# Mutating a minibinder against a loop-rich site on a DUF1643 protein

A surface made largely of loops poses a mixed chemical problem: exposed backbone groups and charged side chains lie beside nonpolar ones, and a binder must compensate for the water it displaces from each. Such was the site on the target, a DUF1643 domain-containing protein from Rossellomorea marisflavi. All structures and binding outcomes described here were computed, and none was measured.

Target sequence: MIAMQWNPDEHVRTQLNHDHSERYLLSCRWDEEKSGITFVFAHPPYGDEHLVGSTLRTCVDWAKEWGYGMMEAVSLIPELMVEPFYIVEPLEEQMETNDAHIIRSVQGAQRVVFAWGEKGSYLPKRVDKVKALVPEEKVFCLPGIGDVL

Starting minibinder: MKKVKGVEAEVDNENKIVRFKLELLEPAEVFGKKVGPISDVTIPIDDVIKKVKEEGYGANVILKVSDDIAVKLTFFLDEEGKLKMRHRVMKRV

Modelled complex:
Amino acid sequence: MIAMQWNPDEHVRTQLNHDHSERYLLSCRWDEEKSGITFVFAHPPYGDEHLVGSTLRTCVDWAKEWGYGMMEAVSLIPELMVEPFYIVEPLEEQMETNDAHIIRSVQGAQRVVFAWGEKGSYLPKRVDKVKALVPEEKVFCLPGIGDVL
Amino acid sequence: MKKVKGVEAEVDNENKIVRFKLELLEPAEVFGKKVGPISDVTIPIDDVIKKVKEEGYGANVILKVSDDIAVKLTFFLDEEGKLKMRHRVMKRV
């Protein structure tokens, strides 16, 4: 895994549970004057307030290219350190707090990207719940790509 | 914890060690120590605590037990500074 530092103008904050095994939110802001975009992953991509992994680096770079000033990352399941190509099942006690963060992020975002990929097909209840939380007008779509990345 | 998918692990605060009994798919590294695939390993508790304090998301150990199952152990400190551990089973998709 290759981790990089955030750029100096990228101000990152996170919201974790008490033992830091779960991340409900990572937000990255680089322009106070522009709108935000939220990405919903299957599990939190690597990164914290100091280091950024390739997935988050790519998403922030896309958000900048698309004209946004802030990116927020939320997840179907907040469990950290889940390997690529793996899932963990949702725990009911995790989902209440996690959903509250998703709702707040969606409310503040101009657009929401469904970024769970094919992992979503193994998490149908979470996908259905999150789609119900996102107003259709906020769903991010690229022509020819559809509404899931 | 009780043995889960070939992984048994215990924080022993009395003897100041963390014990592992492992039946893994392949050799791994646990807190700098080479292990497995079948091994009994002990690590000084202070080495684990040091790693917990260095990491942003607790100290995580990911152990592949088969082609499609991995066990993640997460070590963390409670509010009293005592070392705790939890686990999750991860399934390949």
């Amino acid at each position: 895994m290759i981790a990089m530092q955030w750029n100096p103008d990228e101000h990152v904050r996170t919201q974790l549970n008490h033992d830091h095994s779960e991340r409900y939110l990572l937000s990255c802001r680089w322009d106070e004057e522009k709108s935000g975009i939220t990405f919903v992953f299957a599990h939190p991509p690597y990164g914290d307030e100091h280091l950024v992994g390739s997935t988050l680096r790519t998403c922030v770079d896309w958000a900048k290219e698309w004209g946004y000033g802030m990116m927020e990352a939320v997840s179907l399941i907040p469990e950290l350190m889940v390997e690529p190509f793996y899932i963990v099942e949702p725990l009911e006690e995790q989902m209440e707090t996690n959903d509250a963060h998703i709702i707040r992020s969606v409310q503040g975002a101009q657009r929401v990207v469904f970024a769970w990929g094919e992992k979503g097909s193994y998490l149908p209840k979470r996908v259905d719940k999150v789609k119900a939380l996102v107003p259709e007008e906020k769903v991010f779509c690229l022509p020819g790509i559809g509404d899931v990345l | 914890m009780k043995k889960v998918k070939g992984v048994e692990a215990e924080v022993d605060n009395e003897n100041k060690i963390v014990r592992f009994k492992l039946e893994l798919l392949e050799p791994a590294e646990v807190f700098g120590k080479k292990v497995g695939p079948i091994s009994d390993v002990t690590i000084p508790i202070d080495d684990v605590i040091k790693k917990v304090k260095e990491e942003g998301y607790g100290a995580n150990v990911i152990l592949k037990v088969s082609d499609d199952i991995a066990v993640k152990l997460t070590f963390f400190l409670d509010e009293e500074g005592k070392l705790k551990m939890r686990h999750r089973v991860m399934k390949r998709v």

The 93-residue binder faced the target mainly with strands 6, 7 and 8. Each candidate was made from, and compared with, the best design so far, called the baseline.

## M90I

Binder M90, on strand 8, lay against target V82, E83, Y86 and V88. Replacing it with isoleucine was predicted to destabilize the complex severely, and no reliable binding mode emerged. A shorter, β-branched side chain probably could not fill the space as flexible methionine did.

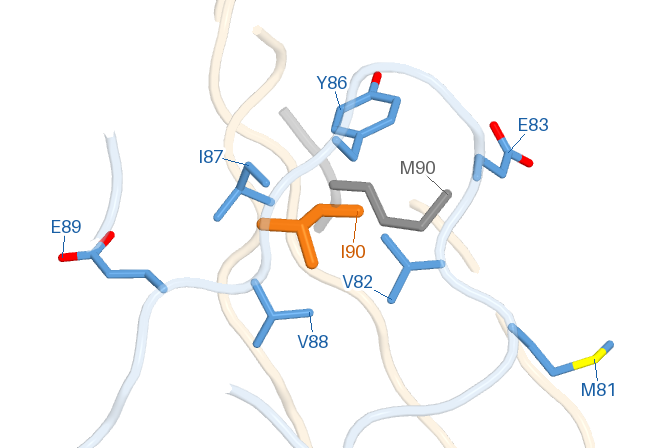
M90I near target V82, E83, Y86 and V88, with the old side chain gray, the new one orange and target residues blue. Only one of the repeated predictions is pictured each time, with dashes for its possible hydrogen bonds; the discussion ignores those that don't recur across predictions.

## K64Y

On binder strand 6, K64 only grazed target Y86. Predicted affinity was higher with tyrosine, and this candidate became the baseline. The new ring rested against Y86, which suggested that it offered a broader packing surface in this background.

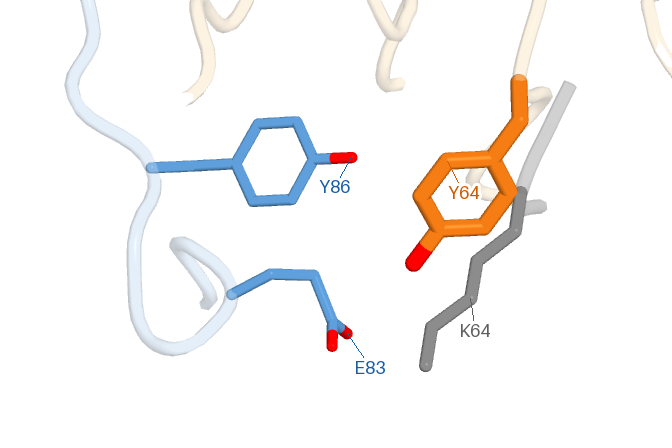
K64Y beside target E83 and Y86.

## N13L

N13 occupied a binder loop and had no lasting contact with the target. Leucine there gave much lower predicted affinity, and the binder could not be placed with confidence. Interface contacts did not explain this; asparagine may have supported the binder's own turn.

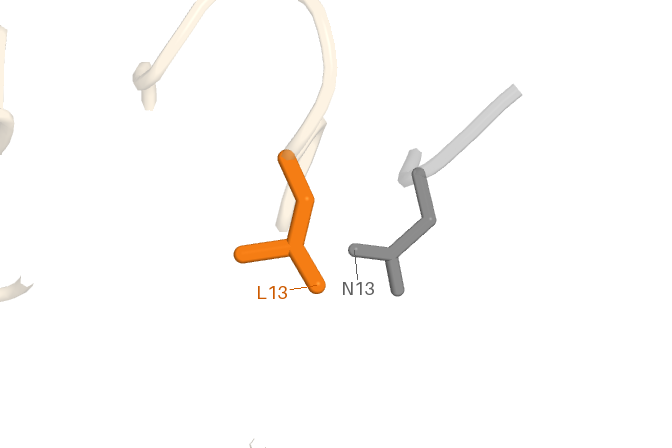
N13L laid onto the earlier design's pose, with no target residue near enough to draw.

## K91Y/V93I

At the end of strand 8, binder K91 and V93 formed backbone hydrogen bonds with the backbones of target I87 and F85, respectively, and V93 also touched F85, I87 and Y122. The double mutation was predicted to stabilize the complex and was carried forward.

The backbone pairing persisted, while Y91 reached target E89 and I93 added target K119, although binder M90 lost touch with E83. Extra packing around the paired strand plausibly helped, but neither mutation could be credited alone.

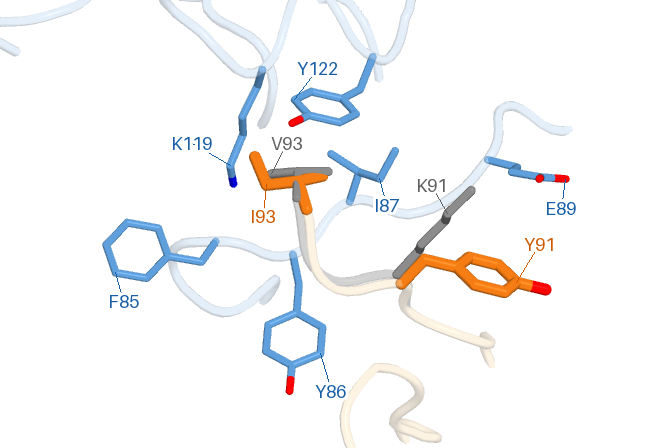
K91Y/V93I with target F85, I87, E89, K119 and Y122.

## N60F

Binder N60, on strand 6, leaned on target M81. Phenylalanine left predicted affinity essentially unchanged and was not adopted. It also met M81; elsewhere, binder F76 gained target H18, while R86 and M90 lost their packing with target S21 and V82, respectively. The larger nonpolar surface apparently brought no net benefit.

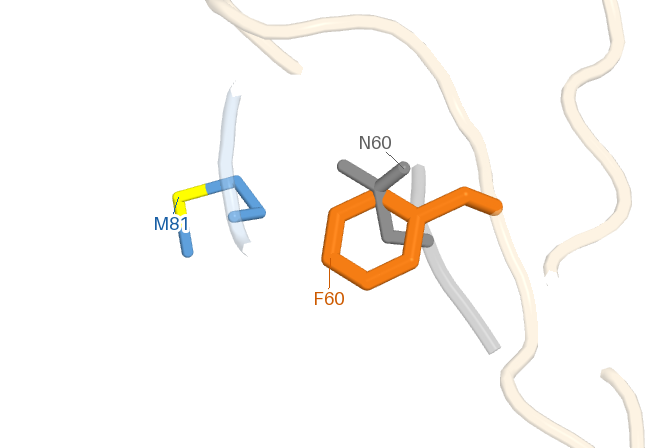
N60F next to target M81.

## F76I/R92L

This candidate altered binder F76, which met target D19 from strand 7, and R92, which lay along target Y86 from strand 8. Predicted affinity fell sharply, leaving no trustworthy model of the complex. The shorter side chains may have failed to reach their partners, though either mutation could have been responsible.

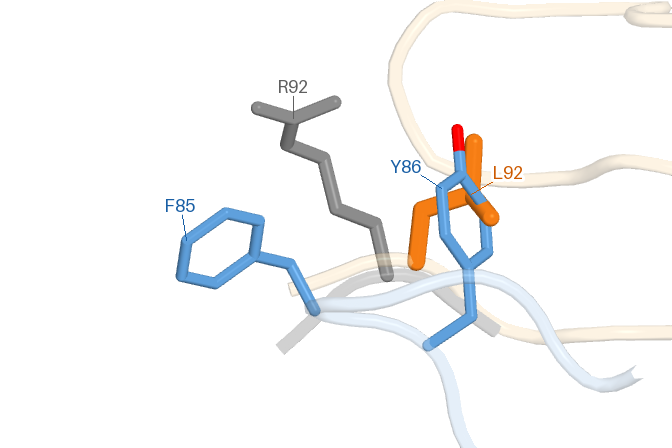
R92L laid onto the earlier design's pose, near target F85 and Y86.

## Y91H/I93P

Binder Y91 and I93 paired with the target backbone at I87 and F85, and their packing partners included E89 and Y122. Histidine and proline together were predicted to destabilize the complex greatly. No dependable arrangement was found. Proline lacks an amide hydrogen and probably disrupted the pairing; the effect of histidine was not isolated.

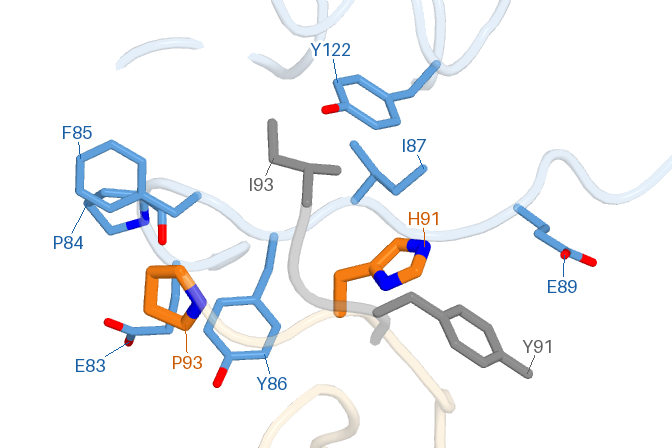
Y91H/I93P laid onto the earlier design's pose, with target F85, I87, E89 and Y122.

## I62M/A70P

Binder I62 contacted target E83 from strand 6, while A70 on strand 7 just brushed target Y86. With methionine and proline in their places, predicted affinity was far lower and the binding geometry became uncertain. Proline may have distorted the binder's sheet, although a cost from methionine could not be excluded.

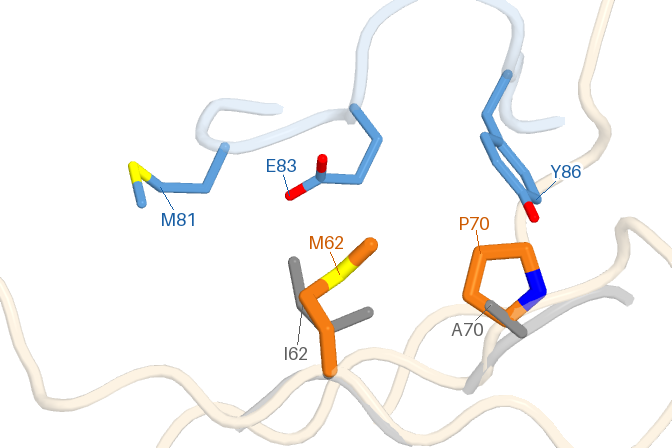
I62M/A70P laid onto the earlier design's pose, near target M81, E83 and Y86.

## I93W

The binder's terminal I93 nestled among target F85, I87, K119 and Y122. Enlarging it to tryptophan made no appreciable difference to predicted affinity, so isoleucine stayed.

Tryptophan kept those neighbours and the backbone bond, and added target Y86 and E118. Other contacts shifted in both directions: binder Y57 gained target D19, for example, while M90 lost V82. The position seemed to accommodate bulk without rewarding it.

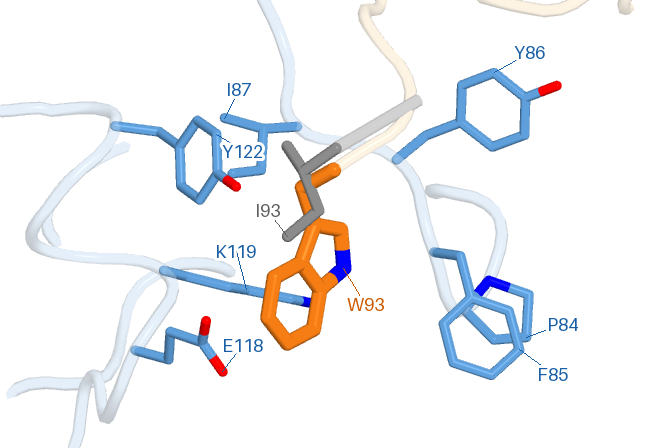
I93W among target F85, Y86, I87, E118, K119 and Y122.

## N60T

Threonine next replaced binder N60, the neighbour of target M81. The complex was predicted to be about as stable as before, and the baseline was retained. T60 touched M81 as asparagine and phenylalanine had, implying that this contact depended little on side-chain type.

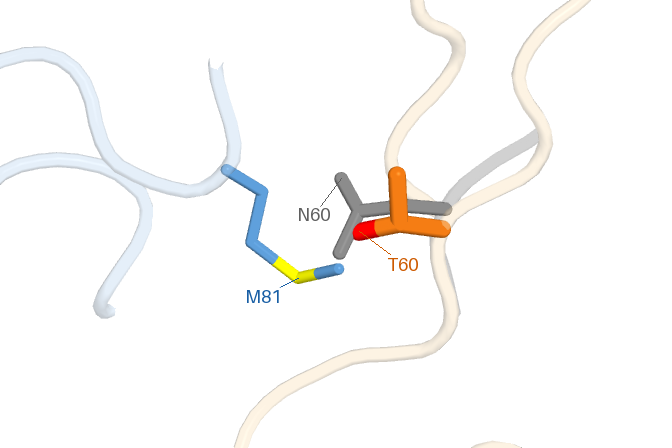
N60T next to target M81.

## R88Y

From strand 8, binder R88 formed a salt bridge with target E79, hydrogen-bonded to Q94 and the E89 backbone, and lay against V88 and L91. Mutation to tyrosine lowered predicted affinity drastically, and no convincing complex was obtained. A rigid, neutral ring presumably could not reproduce arginine's combination of charge, reach and hydrogen-bond donors.

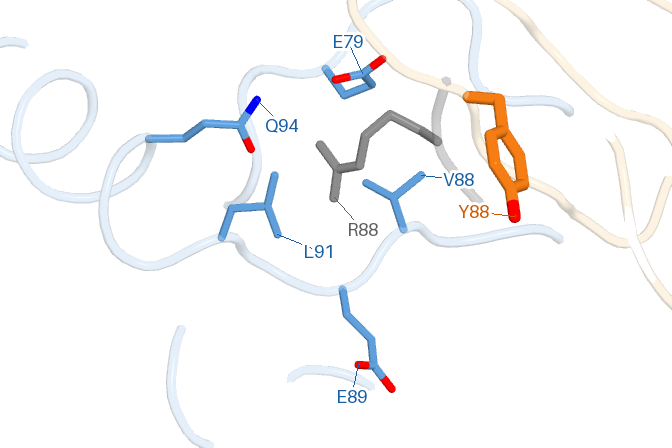
R88Y laid onto the earlier design's pose, with target E79, V88, E89, L91 and Q94.

## D67R/R86A

Binder D67, in a loop, skimmed target Y86, whereas R86 on strand 8 hydrogen-bonded to target S21 and formed a salt bridge with E79. The pair of mutations was predicted to be strongly destabilizing, and the binder's position was left unresolved. Losing the polar contacts of R86 was a plausible cause, but the charge reversal at 67 may also have mattered.

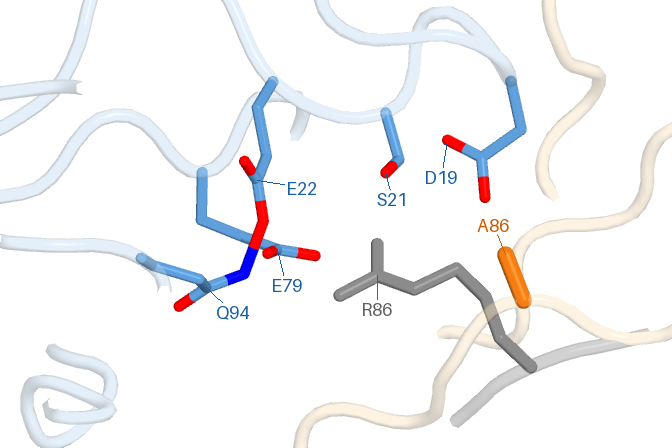
R86A laid onto the earlier design's pose, near target D19, S21 and E79.

## R86Q

Here binder R86 alone, the partner of target S21 and E79, became glutamine. Predicted affinity was lower than that of the baseline. Q86 made only glancing contact with target D19 and S21, and both the salt bridge and the hydrogen bond disappeared. Polarity without arginine's length and charge appeared insufficient.

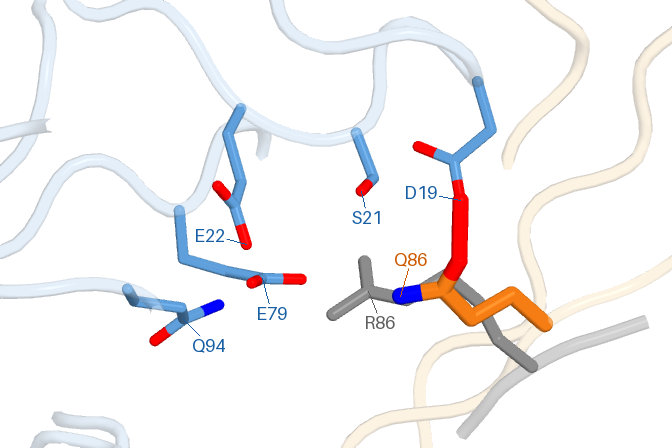
R86Q with target D19, S21 and E79.

## Y57L/K72S

Binder loop residue Y57 hydrogen-bonded to the backbone of target G47 and touched D48 and L80. K72, on strand 7, formed a salt bridge with target E79, bonded to the L80 backbone and lay beside M81. Substituting leucine and serine was predicted to destabilize the complex.

L57 met target H20 instead, and S72 had no persistent partner. Binder V89 gained target E89, but R86 and M90 each lost some packing. The missing polar interactions probably explained the decline, which could not be apportioned between the mutations.

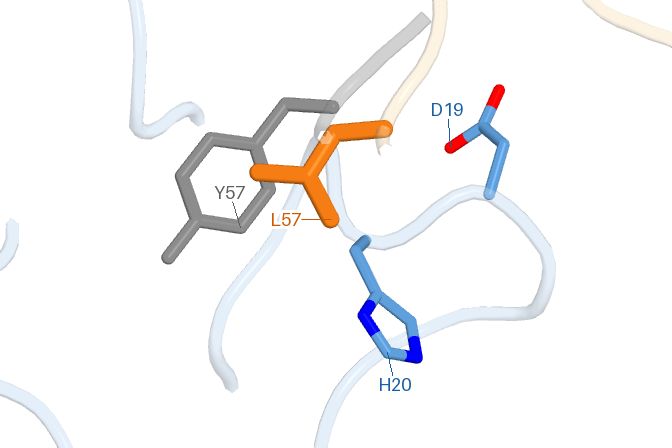
Y57L near target D19 and H20, with the old binder laid onto the new pose.

## I93P

Proline alone was introduced at binder I93, which paired with the backbone of target F85 and also contacted I87, K119 and Y122. A large drop in predicted affinity followed, with no credible docked structure. Since valine, isoleucine and tryptophan all supported the pairing, proline's constrained backbone was the likely cause. It was sufficient for such a loss without Y91H.

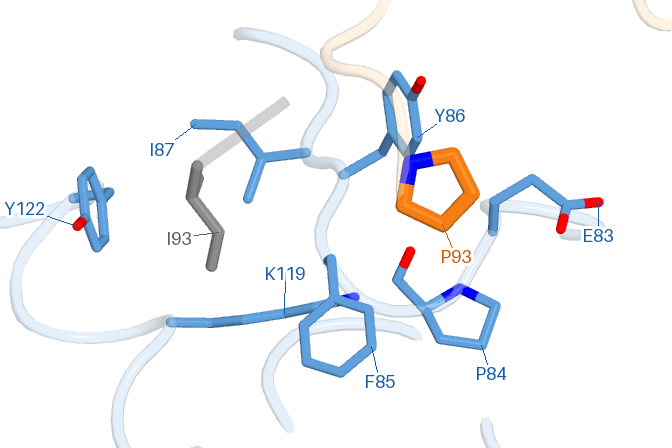
I93P laid onto the earlier design's pose, with target F85, I87, K119 and Y122.

## T74H

Binder T74, on strand 7, scarcely reached target S21. Histidine raised predicted affinity and entered the baseline. It settled against S21 and hydrogen-bonded to the backbone of target D19, so the longer polar side chain probably bridged a gap that threonine had left.

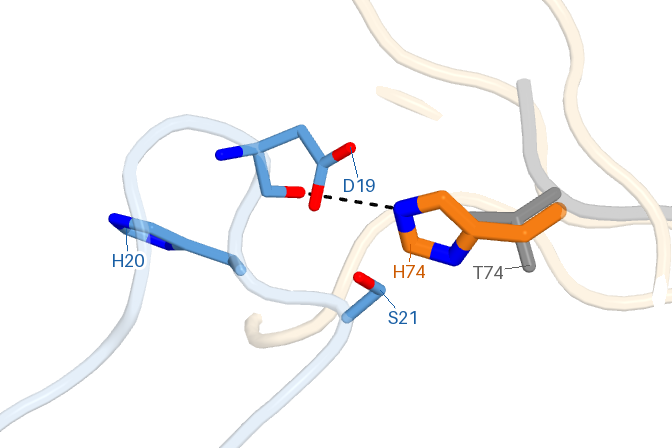
T74H beside target D19, H20 and S21.

## Y64K

In this baseline, binder Y64 hydrogen-bonded to target E83 as well as resting on Y86. Reverting it to lysine left predicted affinity about level, and tyrosine was kept. K64 again made only marginal contact with Y86. The lost contacts did not account for the neutral result, and the earlier advantage of tyrosine may have depended on the surrounding sequence.

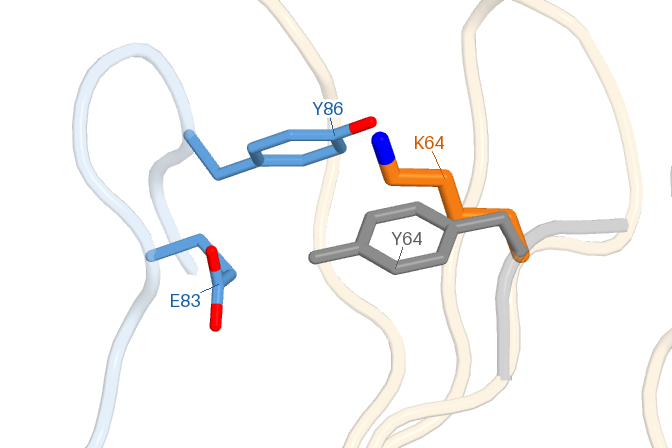
Y64K beside target E83 and Y86.

## M90G/Y91I

On strand 8, binder M90 sat against target V82, Y86 and V88, while Y91 now retained only its backbone bond to target I87. Glycine and isoleucine at these positions were predicted to destabilize the complex greatly, and neither was kept.

I91 preserved the backbone bond, but G90 hardly reached target Y86, I87 and V88. Loss of methionine's packing was the likelier cause, in keeping with M90I, although the two mutations were not separated.

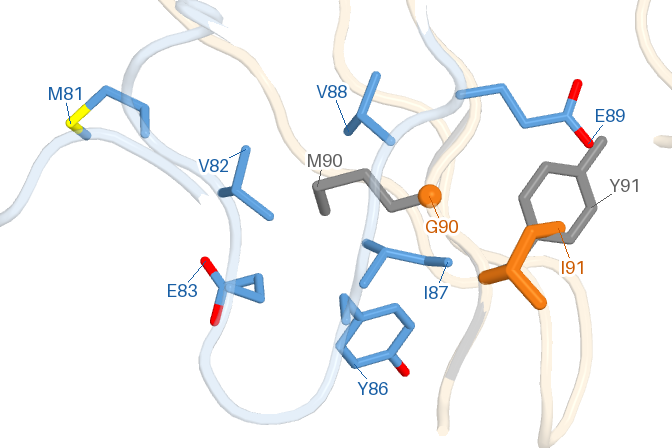
M90G/Y91I with target V82, Y86, I87 and V88.

## K64Y/T74H/K91Y/V93I and the demands of the site

The best design overall carried K64Y/T74H/K91Y/V93I. Its interface was modelled with confidence, and its predicted affinity was far higher than that of the starting binder.

Final sequence: MKKVKGVEAEVDNENKIVRFKLELLEPAEVFGKKVGPISDVTIPIDDVIKKVKEEGYGANVILYVSDDIAVKLHFFLDEEGKLKMRHRVMYRI

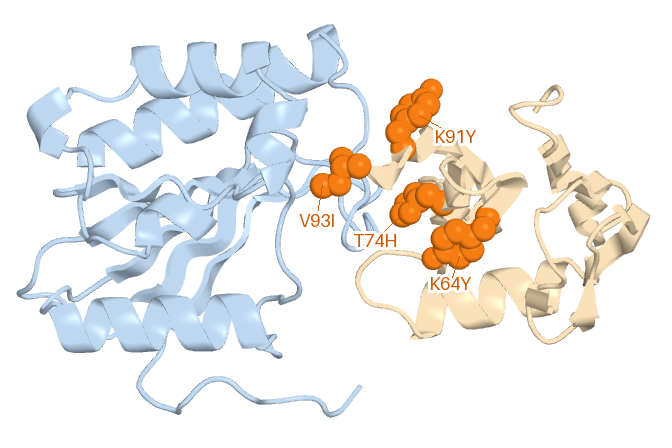
The whole final complex, with the target pale blue, the binder pale orange and side chains that differ from the start as orange spheres.

The predictions favored a binder whose positions 91 and 93 paired with the target backbone at I87 and F85, with methionine at 90 reaching target V82, Y86 and V88. They also favored long, positive side chains around target E79. Single mutations supported this for binder R86 and R88, whereas K72, like Y57, F76 and R92, was tested only alongside another mutation. Histidine at 74 suited the target loop bearing D19 and S21.

Elsewhere the predicted preferences were looser. Binder position 93 accepted nonpolar side chains of several sizes, and 60 was indifferent to those tried. Tyrosine at 91 was favored jointly with I93, while tyrosine at 64 helped in only one background. The predictions argued against proline in the interface strands, shortening M90, removing the positive charges near target E79, and assuming that a residue outside the interface, such as binder N13, was free to change.